Target, a GrpB family protein from Saccharophagus degradans: MYLYPYNPLWKDYFALEEALLRQHISCDIEIFHVGSTAVDGLVAKNCIDILGVVQSISEFDMHAGPLPAVGYTNRGEYGIKGRRYFVGERIEPSYKIHLHVFEKGHAQIQRHRNFVALMRADPKRVQALNNFKRLLSEQFPHNKGAYQQAKAPFYTQLLG

Starting nanobody (VHH): QVQLQESGGGLVQPGGSLRLSCAASGRTLSDHPVSWFRQAPGKEREFVAVAAFRIGRIFYADSVQGRFTVSRDDAKNTVYLQMNSLKPEDTAVYYCAINEYLSDNTVKRYWGQGTQVTVSA

Predicted structure:
Amino acid sequence: MYLYPYNPLWKDYFALEEALLRQHISCDIEIFHVGSTAVDGLVAKNCIDILGVVQSISEFDMHAGPLPAVGYTNRGEYGIKGRRYFVGERIEPSYKIHLHVFEKGHAQIQRHRNFVALMRADPKRVQALNNFKRLLSEQFPHNKGAYQQAKAPFYTQLLG
Amino acid sequence: QVQLQESGGGLVQPGGSLRLSCAASGRTLSDHPVSWFRQAPGKEREFVAVAAFRIGRIFYADSVQGRFTVSRDDAKNTVYLQMNSLKPEDTAVYYCAINEYLSDNTVKRYWGQGTQVTVSA
């Protein structure tokens, strides 16, 4: 329902979004593809998670003004102190976007990057998470929120 | 190992045209988004275009929109940047690039060597 088999086009969607962000953000920013869509073979929601790393979050704030006009809705910190969180959606092709921006040194940066590294390093982790996601989606076929909450222990165990 | 080779640069007068080529070995370019960047002397490398051929989408920087066109020849494993109505401001070394997702948690951008474009009277 809300989970898709791995889609190699997710890399294309990320490349398009990276280019858009670099065109519209005029301060220095490192941009990474993160989350499940960045991991070959991993089932995921059709949502591109993007990590932005900046030297100064206050400088980023001064340069992020163009983002709403290109489809990035500013959600502020949205529960994570020091984050700038943006959400977007494209229609054709259809996909969602979550942009997470942090100042260099923020703990969430390494958390995002470690997820991808650990999953890519071991195909058994990909298989385990795919099986767990499928089990949970069968338990919560129409409640994405409950599914997302039930997944949290896996990420805590993986990331420590 | 991925290798990218740009060619087709040169000296051209304002208003002229050039076609740059990006040829690849080690990877099939039609399977990757292909980007063009440029770097003028003393400036940071800047985005020019990205082509996501598998989904039929090409984005251009505002400064080149309407003047530059990306195309490809799959038989030659080559991507082209057609540059028309060239201006002195387009003077730069032009690079093509692809991203590769590595097993060690990186998305590595592979660059070509670059090709010089000079627009002057």

The site spans a helical stretch of the target from Leu9 to Gln23, a strand carrying Phe32 and His33, a strand and loop at Arg90 to Pro93, and a helix bearing Arg113 and Arg120. Residues are numbered sequentially along each chain, without an antibody numbering scheme. All structures and binding outcomes are computational estimates, and none has been measured.

## Mutant 1: Pro33Val, Tyr101Gln

Swapping nanobody residues Pro33 (CDR1) to Val and Tyr101 (CDR3) to Gln is predicted to boost binding greatly. Val33 keeps proline's contact with target Ala15 but leaves Asp12. Gln101 still rests on target His33 and picks up Phe14, while losing the His33 hydrogen bond and the contacts with Lys11 and Arg120. This comparison cannot apportion the gain. Both swaps carry forward into the current lead.

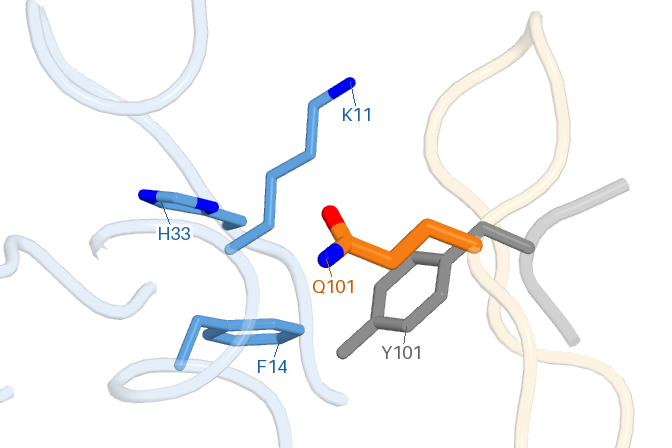
Tyr101Gln near target Lys11, Phe14 and His33, with the old side chain overlaid in gray, the new one in orange and target residues in blue. In every panel, a dashed line is a polar contact in that particular model; the text follows the consensus of the predictions, so the two can differ.

## Mutant 2: Arg54Thr, Ser103Glu

Together, Arg54Thr in CDR2 and Ser103Glu in CDR3 are predicted to diminish binding. Arg54 lies against target Leu9 and forms a salt bridge with Asp12, whereas the short, neutral threonine offers only a hydrogen bond to Asp12. Position 103 bonds to target Arg120 through its backbone either way. The lost charge pair is a plausible, though unisolated, cause.

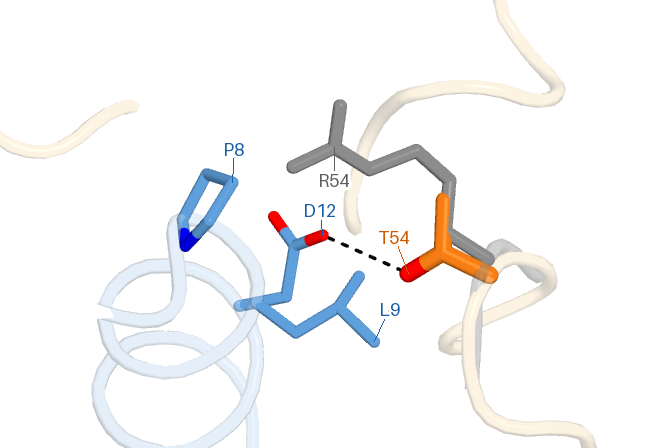
Arg54Thr near target Pro8, Leu9 and Asp12.

## Mutant 3: Arg54Met, Arg57Phe

With Arg54Met and Arg57Phe, both in CDR2, predicted binding diminishes. The nanobody adopts a different pose. Met54 leaves target Leu9 and Asp12 for Lys124, and Phe57 leaves Leu16 and Pro93 for a patch including Leu129, Phe132 and Tyr147. The arginines may help fix the original orientation.

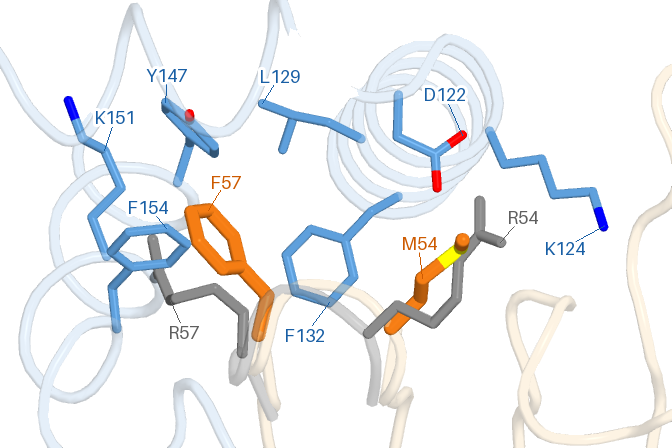
Arg54Met and Arg57Phe, with the earlier binder overlaid, near target Lys124, Phe132 and Tyr147.

## Mutant 4: Ser35Thr, Asp104Gly

Ser35Thr in CDR1 combined with Asp104Gly in CDR3 is expected to diminish binding. Position 35 only grazes target Ala19 in either form, and position 104 keeps its backbone hydrogen bond to target Arg113. These contacts do not explain the loss, although glycine might loosen the loop.

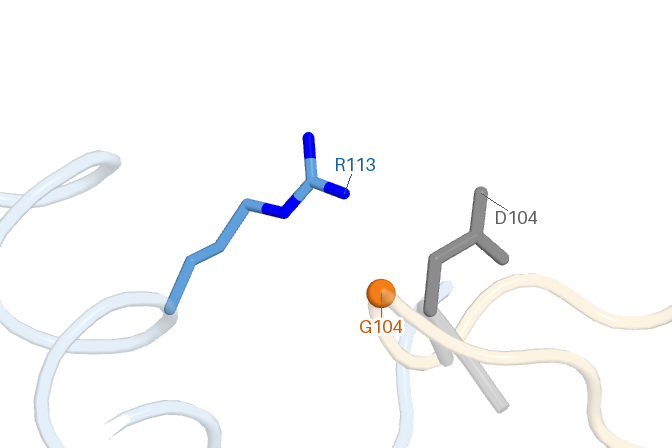
Asp104Gly near target Arg113.

## Mutant 5: Asp104Thr, Asn105Pro

The CDR3 pair Asp104Thr and Asn105Pro is predicted to diminish binding sharply, and no reliable complex emerges. In the current lead, Asp104 hydrogen-bonds to target Arg113, and Asn105 to Arg120 and the His33 backbone. Proline lacks a backbone NH and restricts loop shape, which could disrupt this network, but the threonine may also contribute.

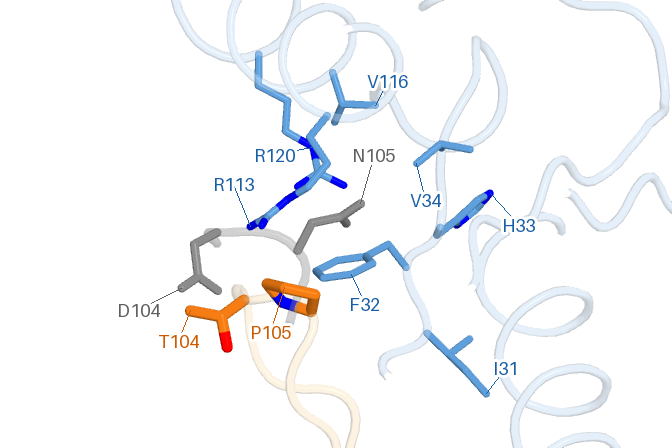
Asp104Thr and Asn105Pro near target His33, Arg113 and Arg120.

## Mutant 6: Val107His

Val107His in CDR3 greatly diminishes predicted binding. Histidine contacts target Phe14 as valine does, but the salt bridge between nanobody Arg109 and target Glu18 disappears. A larger, more polar ring may fit poorly here and disturb its neighbor.

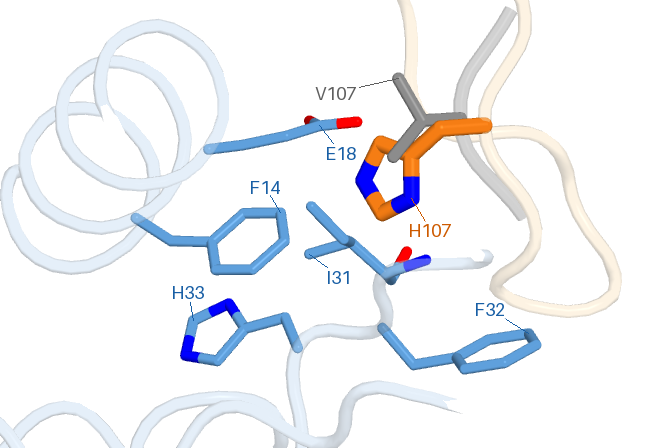
Val107His near target Phe14, Glu18 and Phe32.

## Mutant 7: Asn105Trp, Thr106Glu

For Asn105Trp with Thr106Glu in CDR3, the prediction is strongly diminished binding, with no trustworthy pose. Tryptophan replaces a compact hydrogen-bonding partner of target His33 and Arg120, while glutamate adds charge where threonine just brushes target Phe32 and Arg113. Either could be responsible.

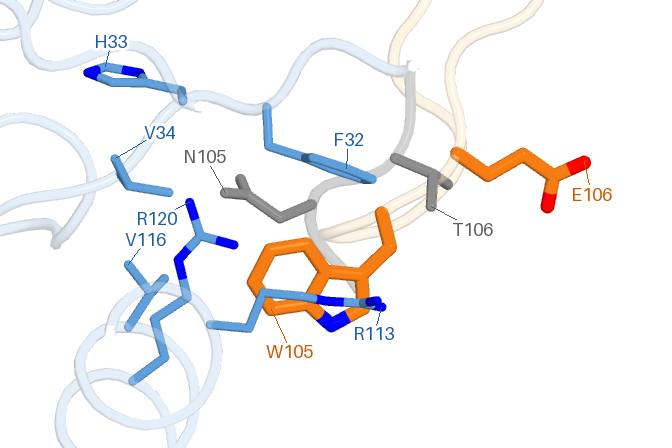
Asn105Trp and Thr106Glu near target Phe32, His33 and Arg120.

## Mutant 8: Arg54Phe, Arg57Thr

Making Arg54Phe and Arg57Thr in CDR2 is predicted to diminish binding severely, and the nanobody cannot be placed with confidence. Phenylalanine cannot form a salt bridge with target Asp12, and threonine has less reach toward Leu16 and Pro93. As in mutant 3, replacing both arginines appears to unsettle the pose.

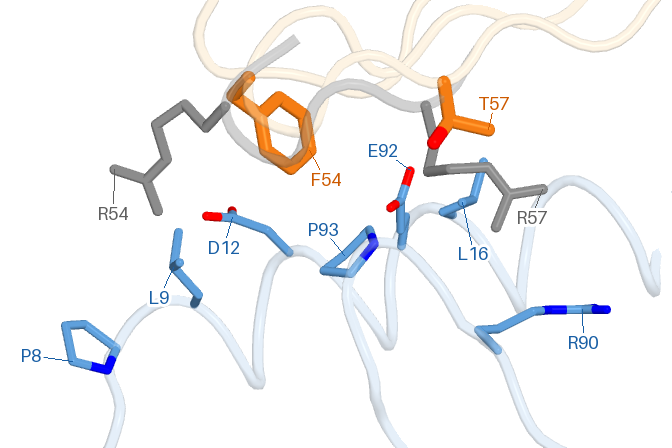
Arg54Phe and Arg57Thr near target Asp12, Leu16 and Pro93.

## Mutant 9: Gln101Tyr

Gln101Tyr, a reversion in CDR3, is predicted to boost binding greatly. Tyrosine keeps glutamine's contacts with target Phe14 and His33, adds Lys11 and hydrogen-bonds to His33, plausibly because it combines a broad ring with a polar tip. Nanobody Asn105 now pairs backbone to backbone with His33, and Arg57 bonds to the target Ile91 backbone, although nanobody Asn99 and Asp104 lose hydrogen bonds.

This becomes the current lead. It differs from the start only by Pro33Val, which isolates that swap as beneficial, though valine's own contacts do not show why.

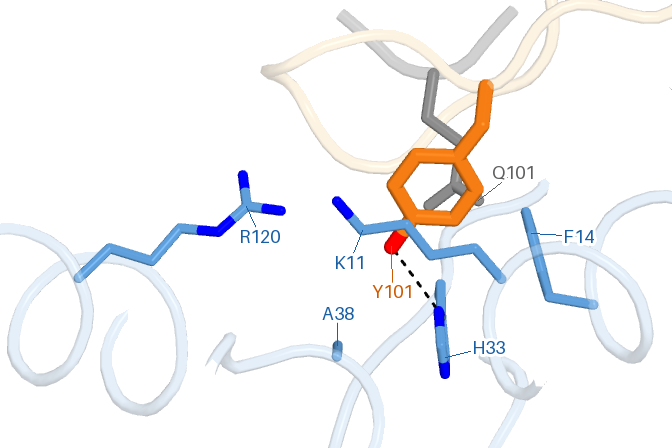
Gln101Tyr near target Lys11, Phe14 and His33.

## Mutant 10: Asn105Thr

On its own, Asn105Thr in CDR3 sharply diminishes computed binding. The backbone pairing with target His33 and the hydrogen bond to Arg120 both vanish, leaving threonine in faint contact with Phe32 and Arg113. Branching next to the backbone may be incompatible with this loop's fit against the strand.

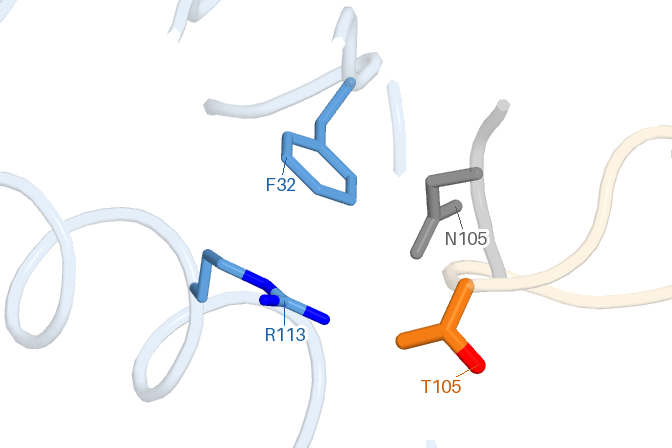
Asn105Thr, with the earlier binder overlaid, near target Phe32 and Arg113.

## Mutant 11: Phe59Leu

Phe59Leu in CDR2 is expected to diminish binding substantially. Leucine still meets target Leu16 and Leu20 but misses Arg90. Nanobody Arg57 loses its bond to Ile91 and sits near the like-charged Arg90. The aromatic ring, well suited to lying against an arginine, may organize this corner.

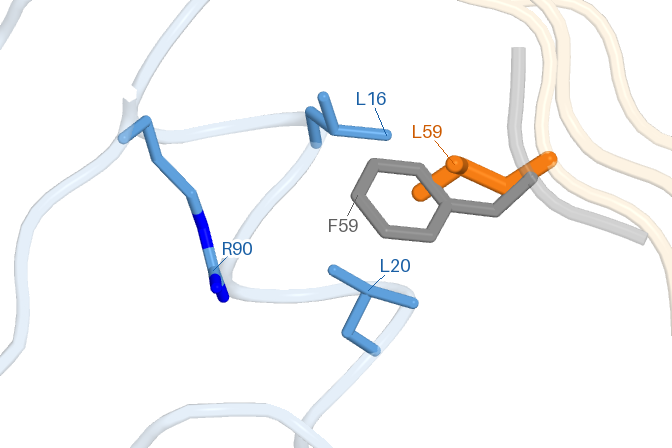
Phe59Leu near target Leu16, Leu20 and Arg90.

## Mutant 12: Tyr101Val

Predicted binding diminishes with Tyr101Val in CDR3. Valine retains target Lys11 and Phe14 but neither touches nor hydrogen-bonds to His33. Nonpolar contact alone appears to replace only part of what tyrosine supplies.

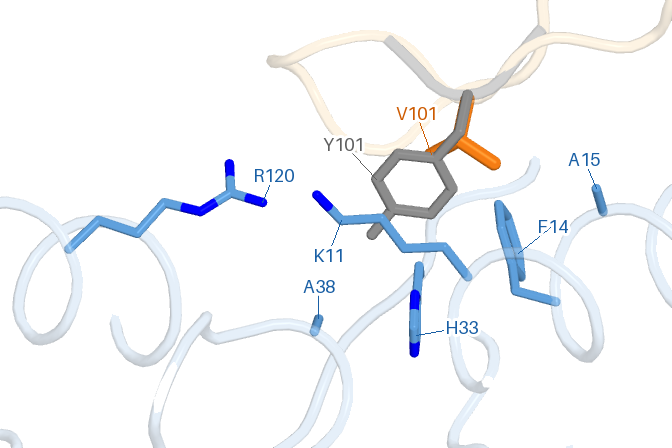
Tyr101Val near target Lys11, Phe14 and His33.

## Mutant 13: Asn105Tyr, Val107Ile

Asn105Tyr and Val107Ile in CDR3 leave predicted binding essentially unchanged. Tyr105 preserves the backbone pairing with target His33 and the hydrogen bond to Arg120, and adds packing against Val116 and Arg120. Ile107 covers target Phe14, Ala15 and Glu18 just as valine does. The added bulk brings no net benefit, and the current lead stays.

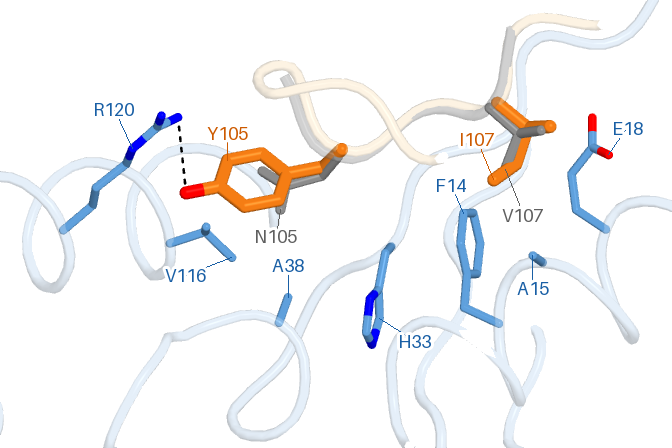
Asn105Tyr and Val107Ile near target Phe14, His33, Val116 and Arg120.

## Mutant 14: Asn105Met

Asn105Met in CDR3 is predicted to make little difference to binding and is not kept. Methionine gives up the hydrogen bond to target Arg120, lies against Val116 and Arg120, and preserves the His33 backbone pairing. That pairing, shared by Asn, Tyr and Met but lost with Thr, seems more important than side-chain polarity.

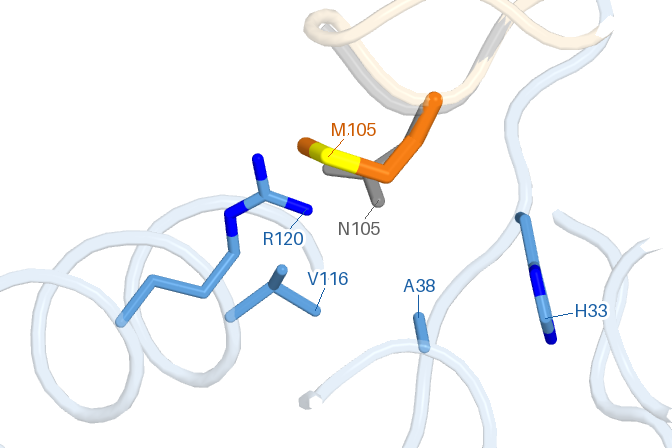
Asn105Met near target His33, Val116 and Arg120.

## Mutant 15: Tyr101Asp, Thr106Tyr

Combining Tyr101Asp and Thr106Tyr in CDR3 is predicted to diminish binding heavily, leaving no dependable pose. Aspartate removes the ring that spans target Lys11, Phe14 and His33, while tyrosine adds bulk where threonine rests on Phe32. This mutant cannot separate the two effects.

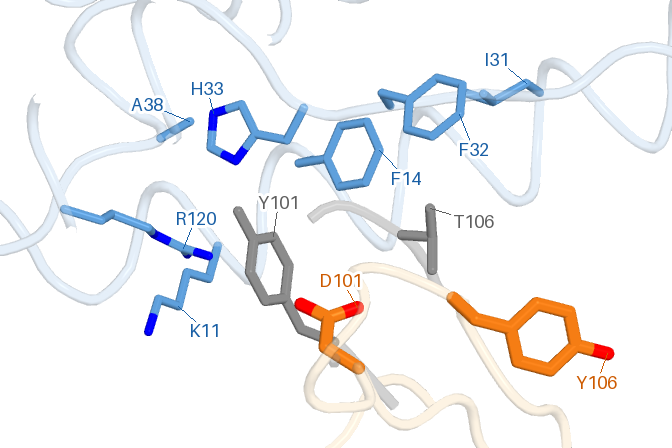
Tyr101Asp and Thr106Tyr, laid onto the current lead's pose, near target Phe14, Phe32 and His33.

## Mutant 16: Arg57Ser, Thr106Trp

Arg57Ser in CDR2 with Thr106Trp in CDR3 greatly diminishes modelled binding. Arg57 lies along target Leu16 and Pro93 and hydrogen-bonds to the Ile91 and Glu92 backbone, a loop that the short serine scarcely reaches. Trp106 contacts target Phe32 as threonine does. Lost reach is a likely factor, but tryptophan's bulk may also count.

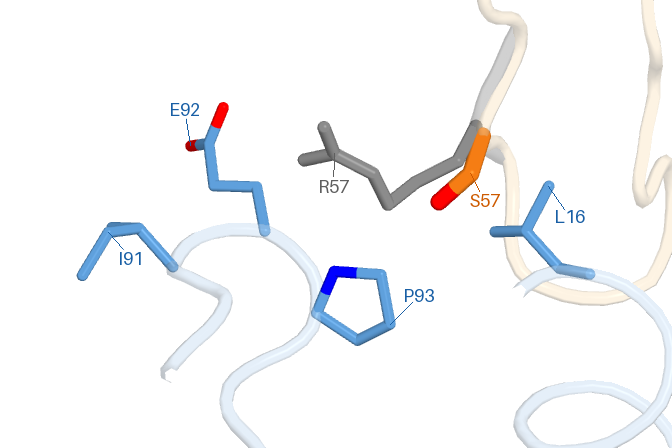
Arg57Ser near target Leu16, Ile91, Glu92 and Pro93.

## Mutant 17: Ala52Ser, Tyr101Asp

Ala52Ser in CDR2 and Tyr101Asp in CDR3 are together expected to diminish binding markedly. Ser52 exchanges contact with target Leu16 for a hydrogen bond to Asp12. Asp101 forms a salt bridge with target Arg120 but abandons Lys11, Phe14 and His33, and nanobody Asn105 loses its backbone pairing. The new polar contacts apparently cannot repay these losses.

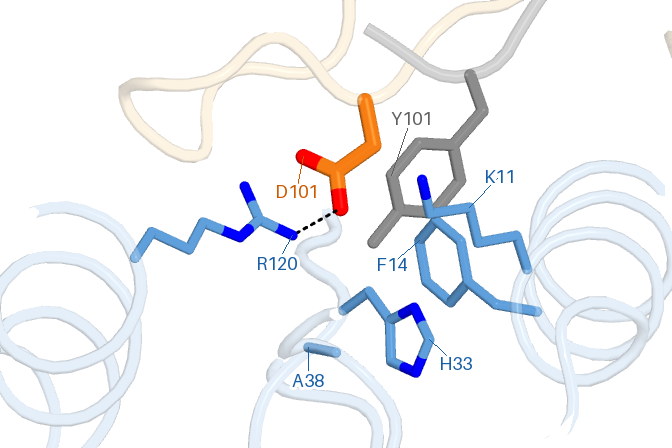
Tyr101Asp near target Lys11, Phe14, His33 and Arg120.

## Mutant 18: Thr106Tyr

Thr106Tyr alone, in CDR3, is predicted to diminish binding strongly. Both residues contact target Phe32, while in CDR2 Arg57 loses its bond to target Ile91. The local contacts offer no clear explanation, but this swap could by itself account for much of the decline in mutant 15.

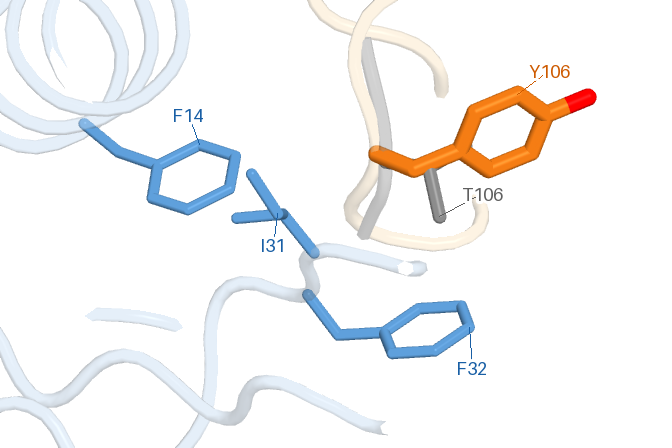
Thr106Tyr near target Phe14, Ile31 and Phe32.

## What the predictions favor

The best design overall is mutant 9, whose only net swap, Pro33Val, is predicted to boost binding greatly over the start.

Its sequence: QVQLQESGGGLVQPGGSLRLSCAASGRTLSDHVVSWFRQAPGKEREFVAVAAFRIGRIFYADSVQGRFTVSRDDAKNTVYLQMNSLKPEDTAVYYCAINEYLSDNTVKRYWGQGTQVTVSA

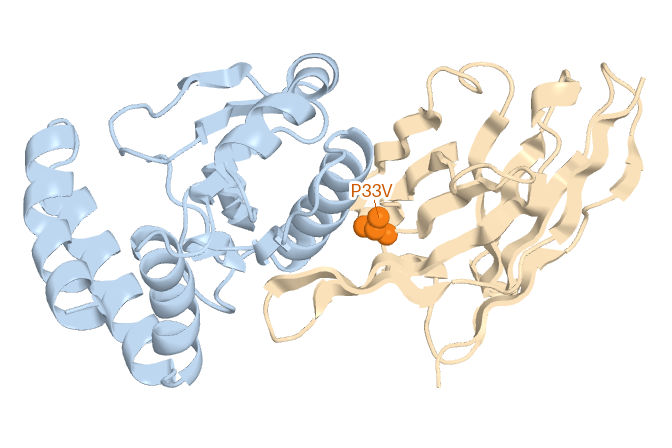
The final complex, with the target in pale blue, the nanobody in pale orange and the side chain that differs from the start as orange spheres.

The predictions favor valine over proline at nanobody position 33, beside target Ala15. In CDR3, they favor tyrosine at 101 to span target Lys11, Phe14 and His33, and a residue at 105 that preserves backbone pairing with His33, such as Asn, Met or Tyr. Position 106 suits a small threonine against Phe32. Position 107 suits a branched aliphatic residue against Phe14, with nanobody Arg109 paired to target Glu18.

In CDR2, they favor an aromatic ring at 59 against target Leu16, Leu20 and Arg90. They also favor arginines at 54, for Asp12, and at 57, for the Ile91 and Glu92 backbone, although neither arginine is swapped alone.

Swaps to avoid are Gln or Val at 101, Thr at 105, Tyr at 106, His at 107 and Leu at 59. Asp at 101, Pro or Trp at 105 and Trp at 106 are also suspect, on the evidence of paired swaps only.